# Antibody Replacements at the Prelamin-A/C Interface

The target is the LTD domain of human Prelamin-A/C: SSFSQHARTSGRVAVEEVDEEGKFVRLRNKSNEDQSMGNWQIKRQNGDDPLLTYRFPPKFTLKAGQVVTIWAAGAGATHSPPTDLVWKAQNTWGCGNSLRTALINSTGEEVAMRKLVR

The starting antibody Fv, numbered sequentially along each chain: VH: QVELVQSGAEVKKPGESLKISCKGSGYNFTEGNIGWVRQAPGKGLEWMGIILPEYDVTRYSPSFQGQVTISADKSISTAYLQWSSLKASDTAMYYCATGTFQVDGLVYWGQGTLVTVSS VL: DIALTQPASVSGSPGQSITISCTGTSSDAEDFDFVSWYQQHPGKAPKLMIYDVSDRPSGVSNRFSGSKSGNTASLTISGLQAEDEADYYCSSDLFGQNKYVFGGGTKLTVL

All structures and binding effects described here are computed predictions rather than measurements.

## The light-chain framework and the heavy-chain loops

What does the framework replacement light-chain Y51->D do to the starting design, our first reference?

Prediction: It is neutral, and the reference stays. Neither tyrosine nor aspartate keeps steady contact with the target, although elsewhere light-chain F34 reaches target H6 and light-chain D93 pairs with target R8.

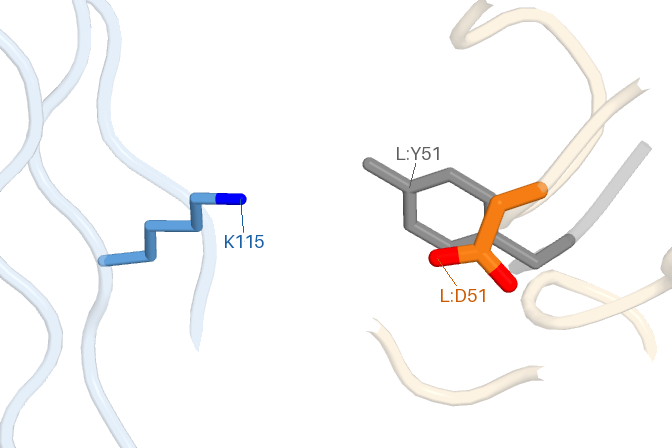
Light-chain Y51->D beside target K115, with the old side chain gray, the new one orange and the target blue. Only one of the repeated predictions is pictured each time, with dashes for its possible hydrogen bonds; a bond that most other predictions lack is treated as absent in the text.

How does a mutant with heavy-chain E31->D and F101->L fare?

Prediction: A large loss. In the reference, heavy-chain E31 only grazes target L51, while F101 in CDR-H3 lies against target K43, R44, Q45, L51, R100 and A102. The mutant cannot be placed reliably on the target, so contacts cannot explain the result.

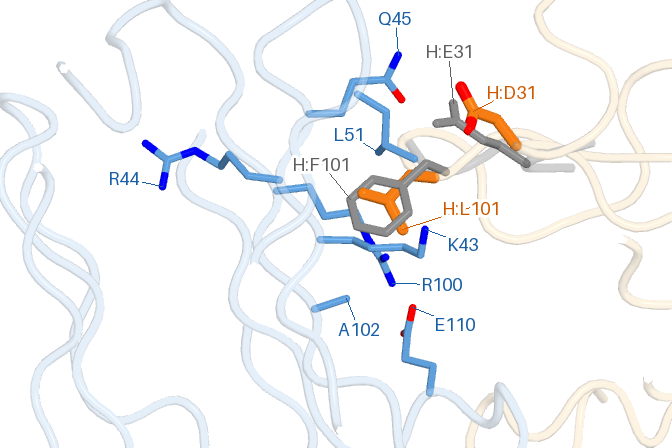
Heavy-chain E31->D and F101->L, with target K43, Q45, L51 and R100.

What about heavy-chain F101->L alone?

Prediction: Little change, so the reference stands. Leucine keeps the backbone hydrogen bond to target R100 and all the packing except that with target A102. An aromatic ring appears dispensable here.

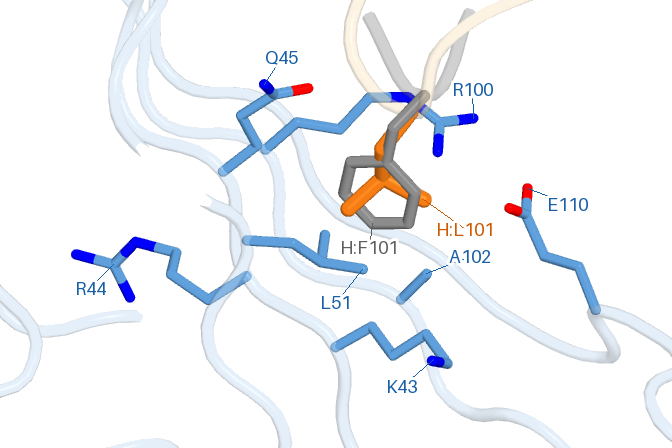
Heavy-chain F101->L among target K43, R44, Q45, L51 and R100.

## CDR-L3, CDR-L1 and the heavy-chain contacts

What follows from adding a hydroxyl with light-chain F95->Y?

Prediction: The replacement is neutral and is not kept. Both CDR-L3 rings cover target R8, S10 and E110 through M113. Tyrosine loses target T9 but hydrogen-bonds to target E110 and the M113 backbone. Such bonds replace bonds to water, which may be why they bring no net benefit.

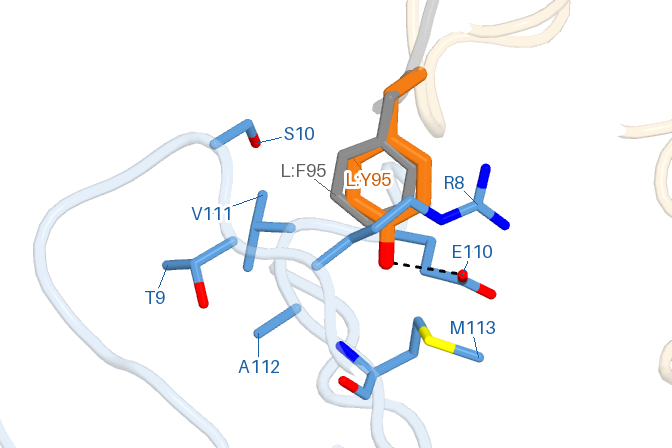
Light-chain F95->Y with target R8, S10, E110 and M113.

Suppose heavy-chain R59->T comes together with heavy-chain F101->K?

Prediction: This mutant is expected to be a far weaker binder, and its placement is uncertain. Threonine removes the charge that pairs with target E109, and lysine puts a charge where a nonpolar ring was packed. Either could be responsible.

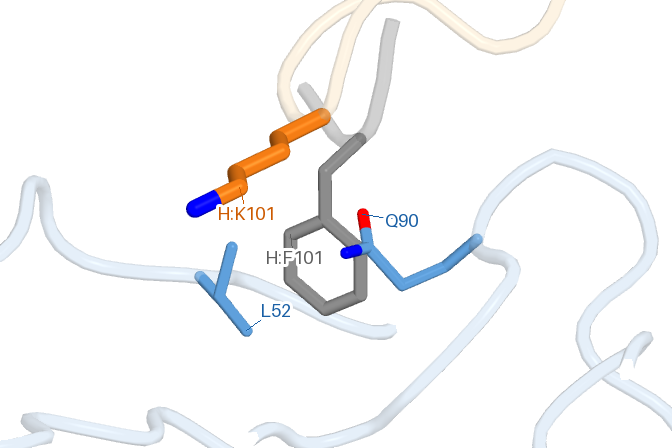
Heavy-chain F101->K with target L52 and Q90, the reference overlaid on the mutant's pose.

Where do light-chain F34->D and N98->A leave us?

Prediction: About level, and neither is retained. Aspartate in CDR-L1 still rests against target R8 and adds a salt bridge to it. Alanine gives up asparagine's faint contact with target G108 and E109.

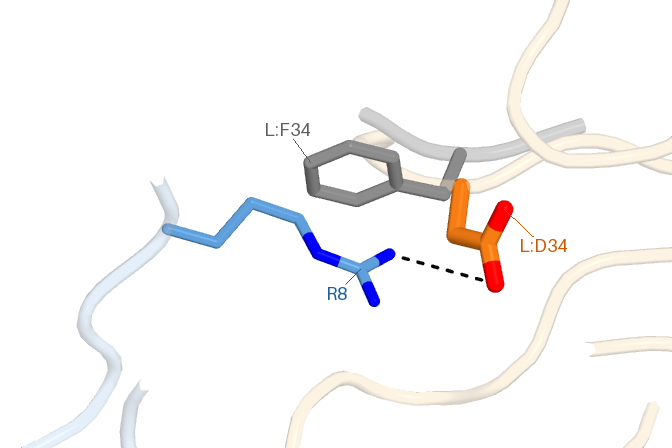
Light-chain F34->D beside target R8.

## CDR-H2, CDR-H1 and their neighbours

What happens when heavy-chain Y55->F accompanies heavy-chain F101->L?

Prediction: A gain, and this mutant becomes the reference. Without the hydroxyl, heavy-chain residue 55 loses its hydrogen bond to target Q41, but it still packs against target Q41, I104, T107 and G108, and adds S106. Neighbouring heavy-chain E54 gains a salt bridge to target R55.

Leucine makes the same contacts as when it was neutral alone. That points to the CDR-H2 phenylalanine, by itself or together with leucine, perhaps because a less polar ring suits the surface around target I104.

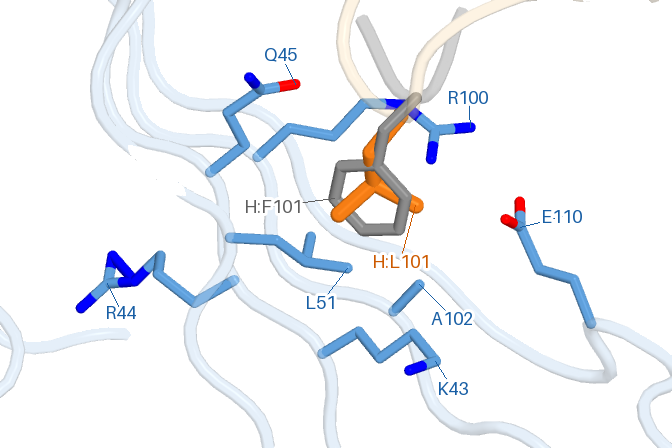
Heavy-chain F101->L with target K43, R44, Q45, L51 and R100.

On this reference, what does shortening a side chain with heavy-chain E31->D do?

Prediction: It is deleterious. Both acids touch target L51, so the local contacts do not explain why. Elsewhere, heavy-chain D104 loses its salt bridge to target R100 and sits near the like charge of target E110, which may contribute.

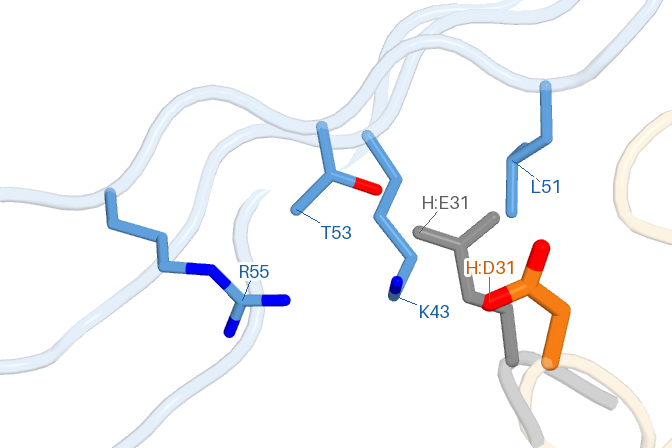
Heavy-chain E31->D with target K43, L51, T53 and R55.

And heavy-chain E31->W combined with heavy-chain R59->Q?

Prediction: A large loss, with no dependable model of the complex. A bulky ring replaces the glutamate at target L51, and glutamine replaces an arginine that lay against target E109 and hydrogen-bonded to the target T107 backbone. Their effects cannot be separated.

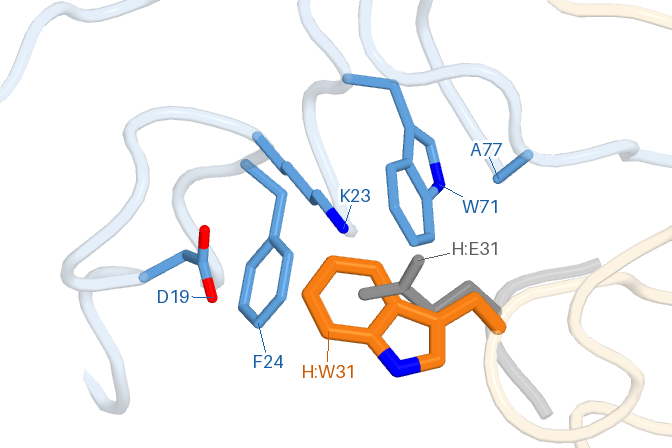
Heavy-chain E31->W with target D19, K23, F24 and W71, the reference overlaid on the mutant's pose.

## CDR-L3

Does a positive charge from light-chain Q97->K matter?

Prediction: Binding is expected to stay about the same, so glutamine remains. It has no lasting target contact, and lysine merely brushes target E109 without forming a salt bridge. The pairing of heavy-chain D104 with target R100 disappears here too, so losing it need not be costly.

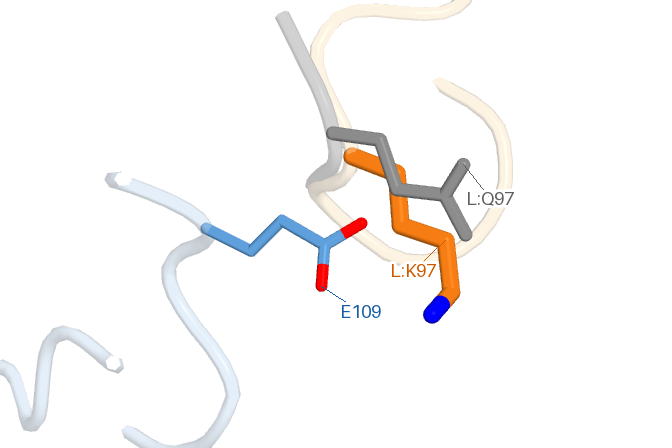
Light-chain Q97->K near target E109.

How does a different ring behave in light-chain F95->H?

Prediction: The mutant is expected to be a weaker binder. In this reference, phenylalanine only skims target R8, S10 and E110, and histidine skims just R8 and S10. That small difference explains little, though histidine's smaller, more polar ring may suit the site less well.

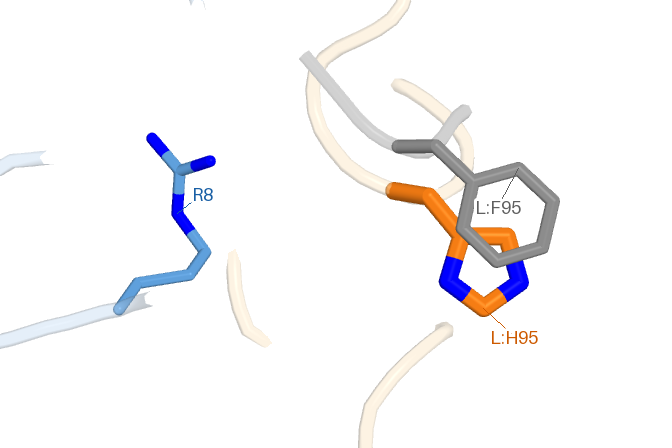
Light-chain F95->H beside target R8.

## CDR-H3 and the surrounding loops

What comes of exchanging an acid for a ring with heavy-chain D104->Y?

Prediction: The replacement is beneficial and joins the reference. Aspartate's salt bridge to target R100 gives way to packing against target R100 and E110, plus a hydrogen bond to E110. An acid here is attracted by one neighbour and repelled by the other, whereas uncharged tyrosine can plausibly satisfy both. Light-chain D52 also gains a salt bridge to target K115.

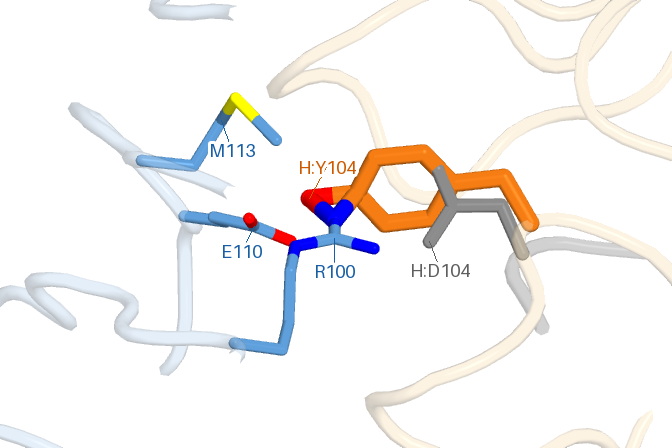
Heavy-chain D104->Y with target R100, E110 and M113.

What if two side chains shrink, through heavy-chain Q102->S and light-chain F34->T?

Prediction: A large loss. The glutamine hydrogen-bonds with target Q45 and S98 and packs against target Q45, G47 and R100, while serine reaches only Q45 and L51. On the light chain, a ring resting on target H6 and R8 becomes a threonine that hardly meets R8. Both patches thin out, so neither replacement can take the blame alone.

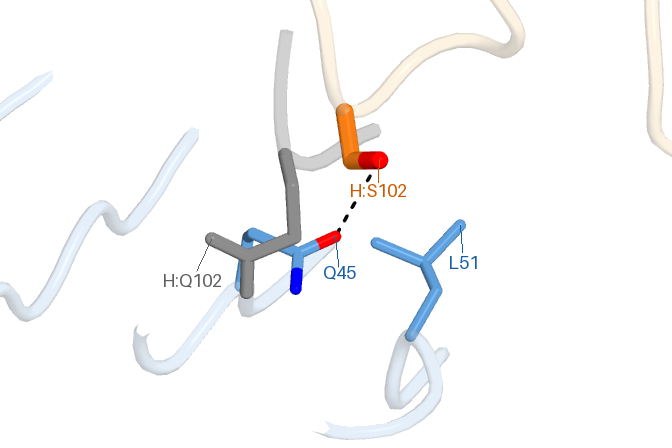
Heavy-chain Q102->S with target Q45 and L51, the reference overlaid on the mutant's pose.

How does heavy-chain E31->D fare with heavy-chain Y104 in place?

Prediction: This time it is neutral, and glutamate stays. Aspartate keeps the contact with target L51 but loses a hydrogen bond to target T53. The earlier penalty may have depended on the acid then at heavy-chain position 104, a reminder that a replacement's effect can vary with its background.

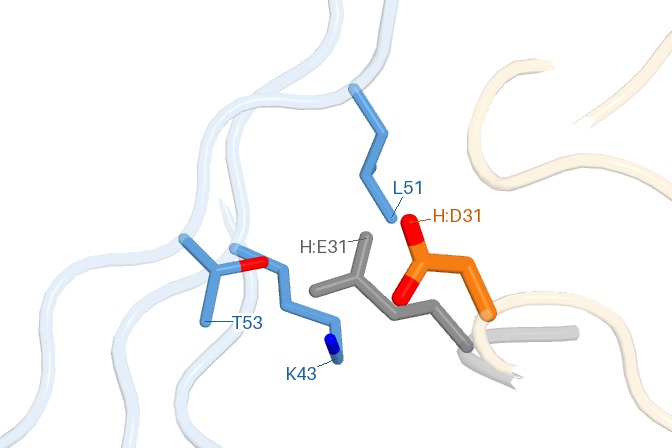
Heavy-chain E31->D with target K43, L51 and T53.

## CDR-L2 and CDR-L3

What does lengthening an acid with light-chain D52->E do?

Prediction: A slight gain, carried forward into the reference. Aspartate forms a salt bridge with target K115, and glutamate pairs with both K115 and R100. The extra methylene probably supplies the reach. Light-chain F34 meanwhile loses contact with target H6.

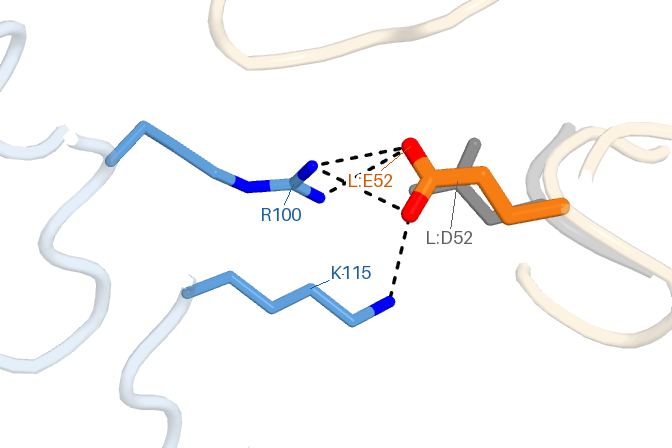
Light-chain D52->E with target R100 and K115.

With target E110 nearby, what should we expect of light-chain F95->K?

Prediction: It is deleterious. Phenylalanine in this reference spreads across target R8, S10, E110, V111, A112 and M113. Lysine retains only E110 and forms no salt bridge with it, suggesting that a flexible, charged chain cannot stand in for a broad ring.

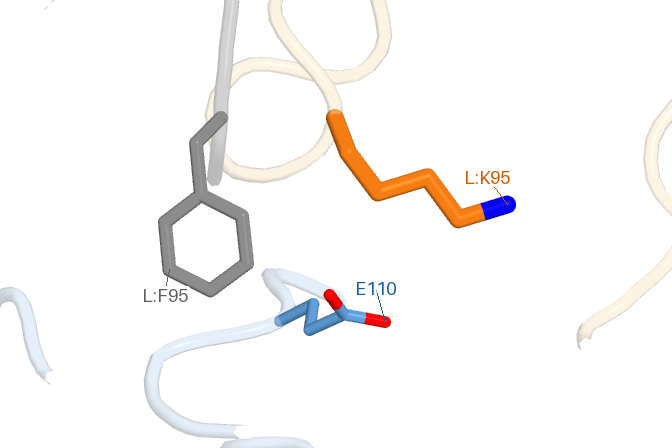
Light-chain F95->K with target E110, the reference overlaid on the mutant's pose.

And light-chain F95->H on the same reference?

Prediction: The mutant is expected to be a far weaker binder. The broad packing dwindles to glancing contact with target S10 and E110, and heavy-chain L101 loses target R44 and R100. Since tyrosine was tolerated earlier, the site seems to prefer a large, mostly nonpolar ring.

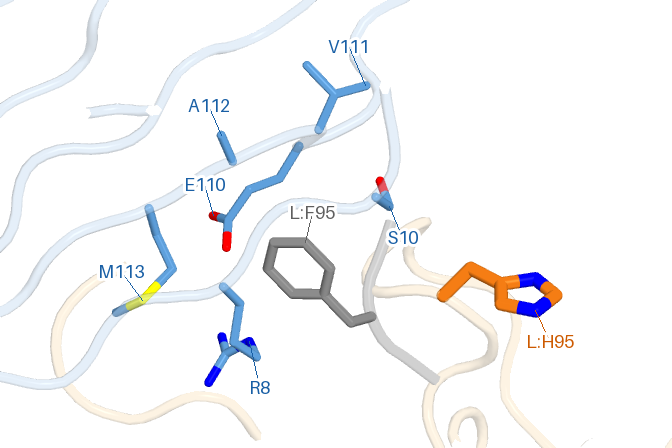
Light-chain F95->H with target R8, S10 and E110 through M113.

## CDR-H2 and CDR-H3

What results from heavy-chain R59->Q together with heavy-chain Q102->L?

Prediction: A loss, leaving the reference unchanged. Glutamine at position 59 gives up the salt bridge to target E109. Leucine at 102 packs widely, against target K43 through Q45 and R100 through A102, but loses the hydrogen bonds to target Q45 and S98. The new packing apparently fails to repay the lost polar contacts, though each replacement's share is unknown.

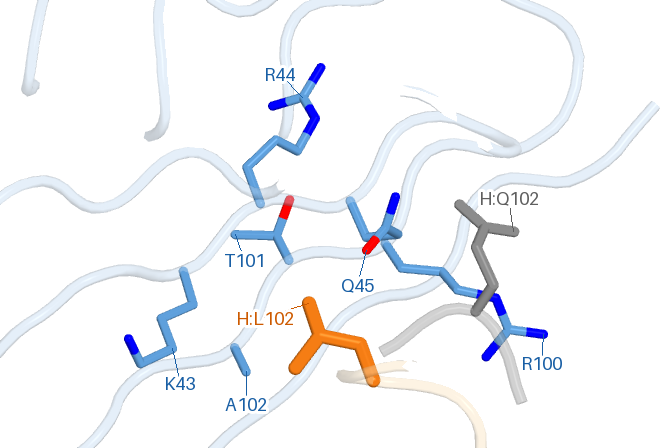
Heavy-chain Q102->L with target K43, Q45, R100 and A102, the reference overlaid on the mutant's pose.

## The whole interface

The best design carries heavy-chain Y55->F, F101->L and D104->Y with light-chain D52->E. It is expected to be a far stronger binder than the start, and its interface is modelled with confidence.

Its sequence: VH: QVELVQSGAEVKKPGESLKISCKGSGYNFTEGNIGWVRQAPGKGLEWMGIILPEFDVTRYSPSFQGQVTISADKSISTAYLQWSSLKASDTAMYYCATGTLQVYGLVYWGQGTLVTVSS VL: DIALTQPASVSGSPGQSITISCTGTSSDAEDFDFVSWYQQHPGKAPKLMIYEVSDRPSGVSNRFSGSKSGNTASLTISGLQAEDEADYYCSSDLFGQNKYVFGGGTKLTVL

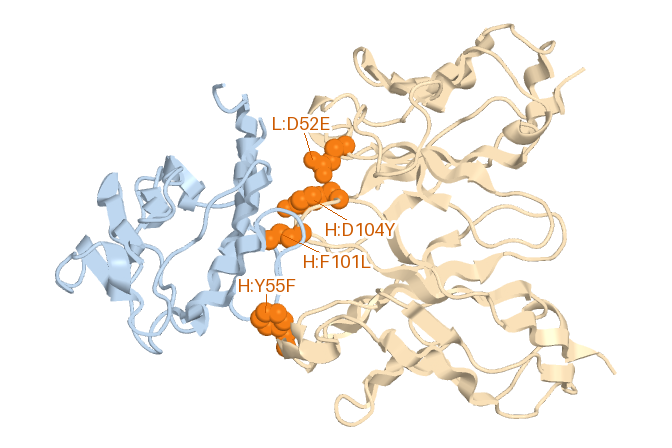
The final complex, with the target pale blue, the binder pale orange and side chains that differ from the start as orange spheres.

What does this target want from a binder? The predictions favor rings at three sites: phenylalanine at heavy-chain 55 against target I104 and the adjoining loop, tyrosine at heavy-chain 104 beside target E110 and M113, and phenylalanine or tyrosine at light-chain 95 across target R8, S10 and E110 through M113. Heavy-chain 101 suits a sizeable nonpolar side chain, either leucine or phenylalanine.

Around these, they favor polar side chains long enough to reach their partners. Glutamate at light-chain 52 has a slight edge between target R100 and K115. Glutamine at heavy-chain 102, bonded to target Q45 and S98, and arginine at heavy-chain 59, paired with target E109, appear worth keeping, although that evidence comes only from double replacements. Glutamate is the safest choice at heavy-chain 31.

The predictions argue against histidine or lysine at light-chain 95 and aspartate at heavy-chain 104. They also caution against counting on an added hydrogen bond or salt bridge, since several mutants acquire one with no predicted gain.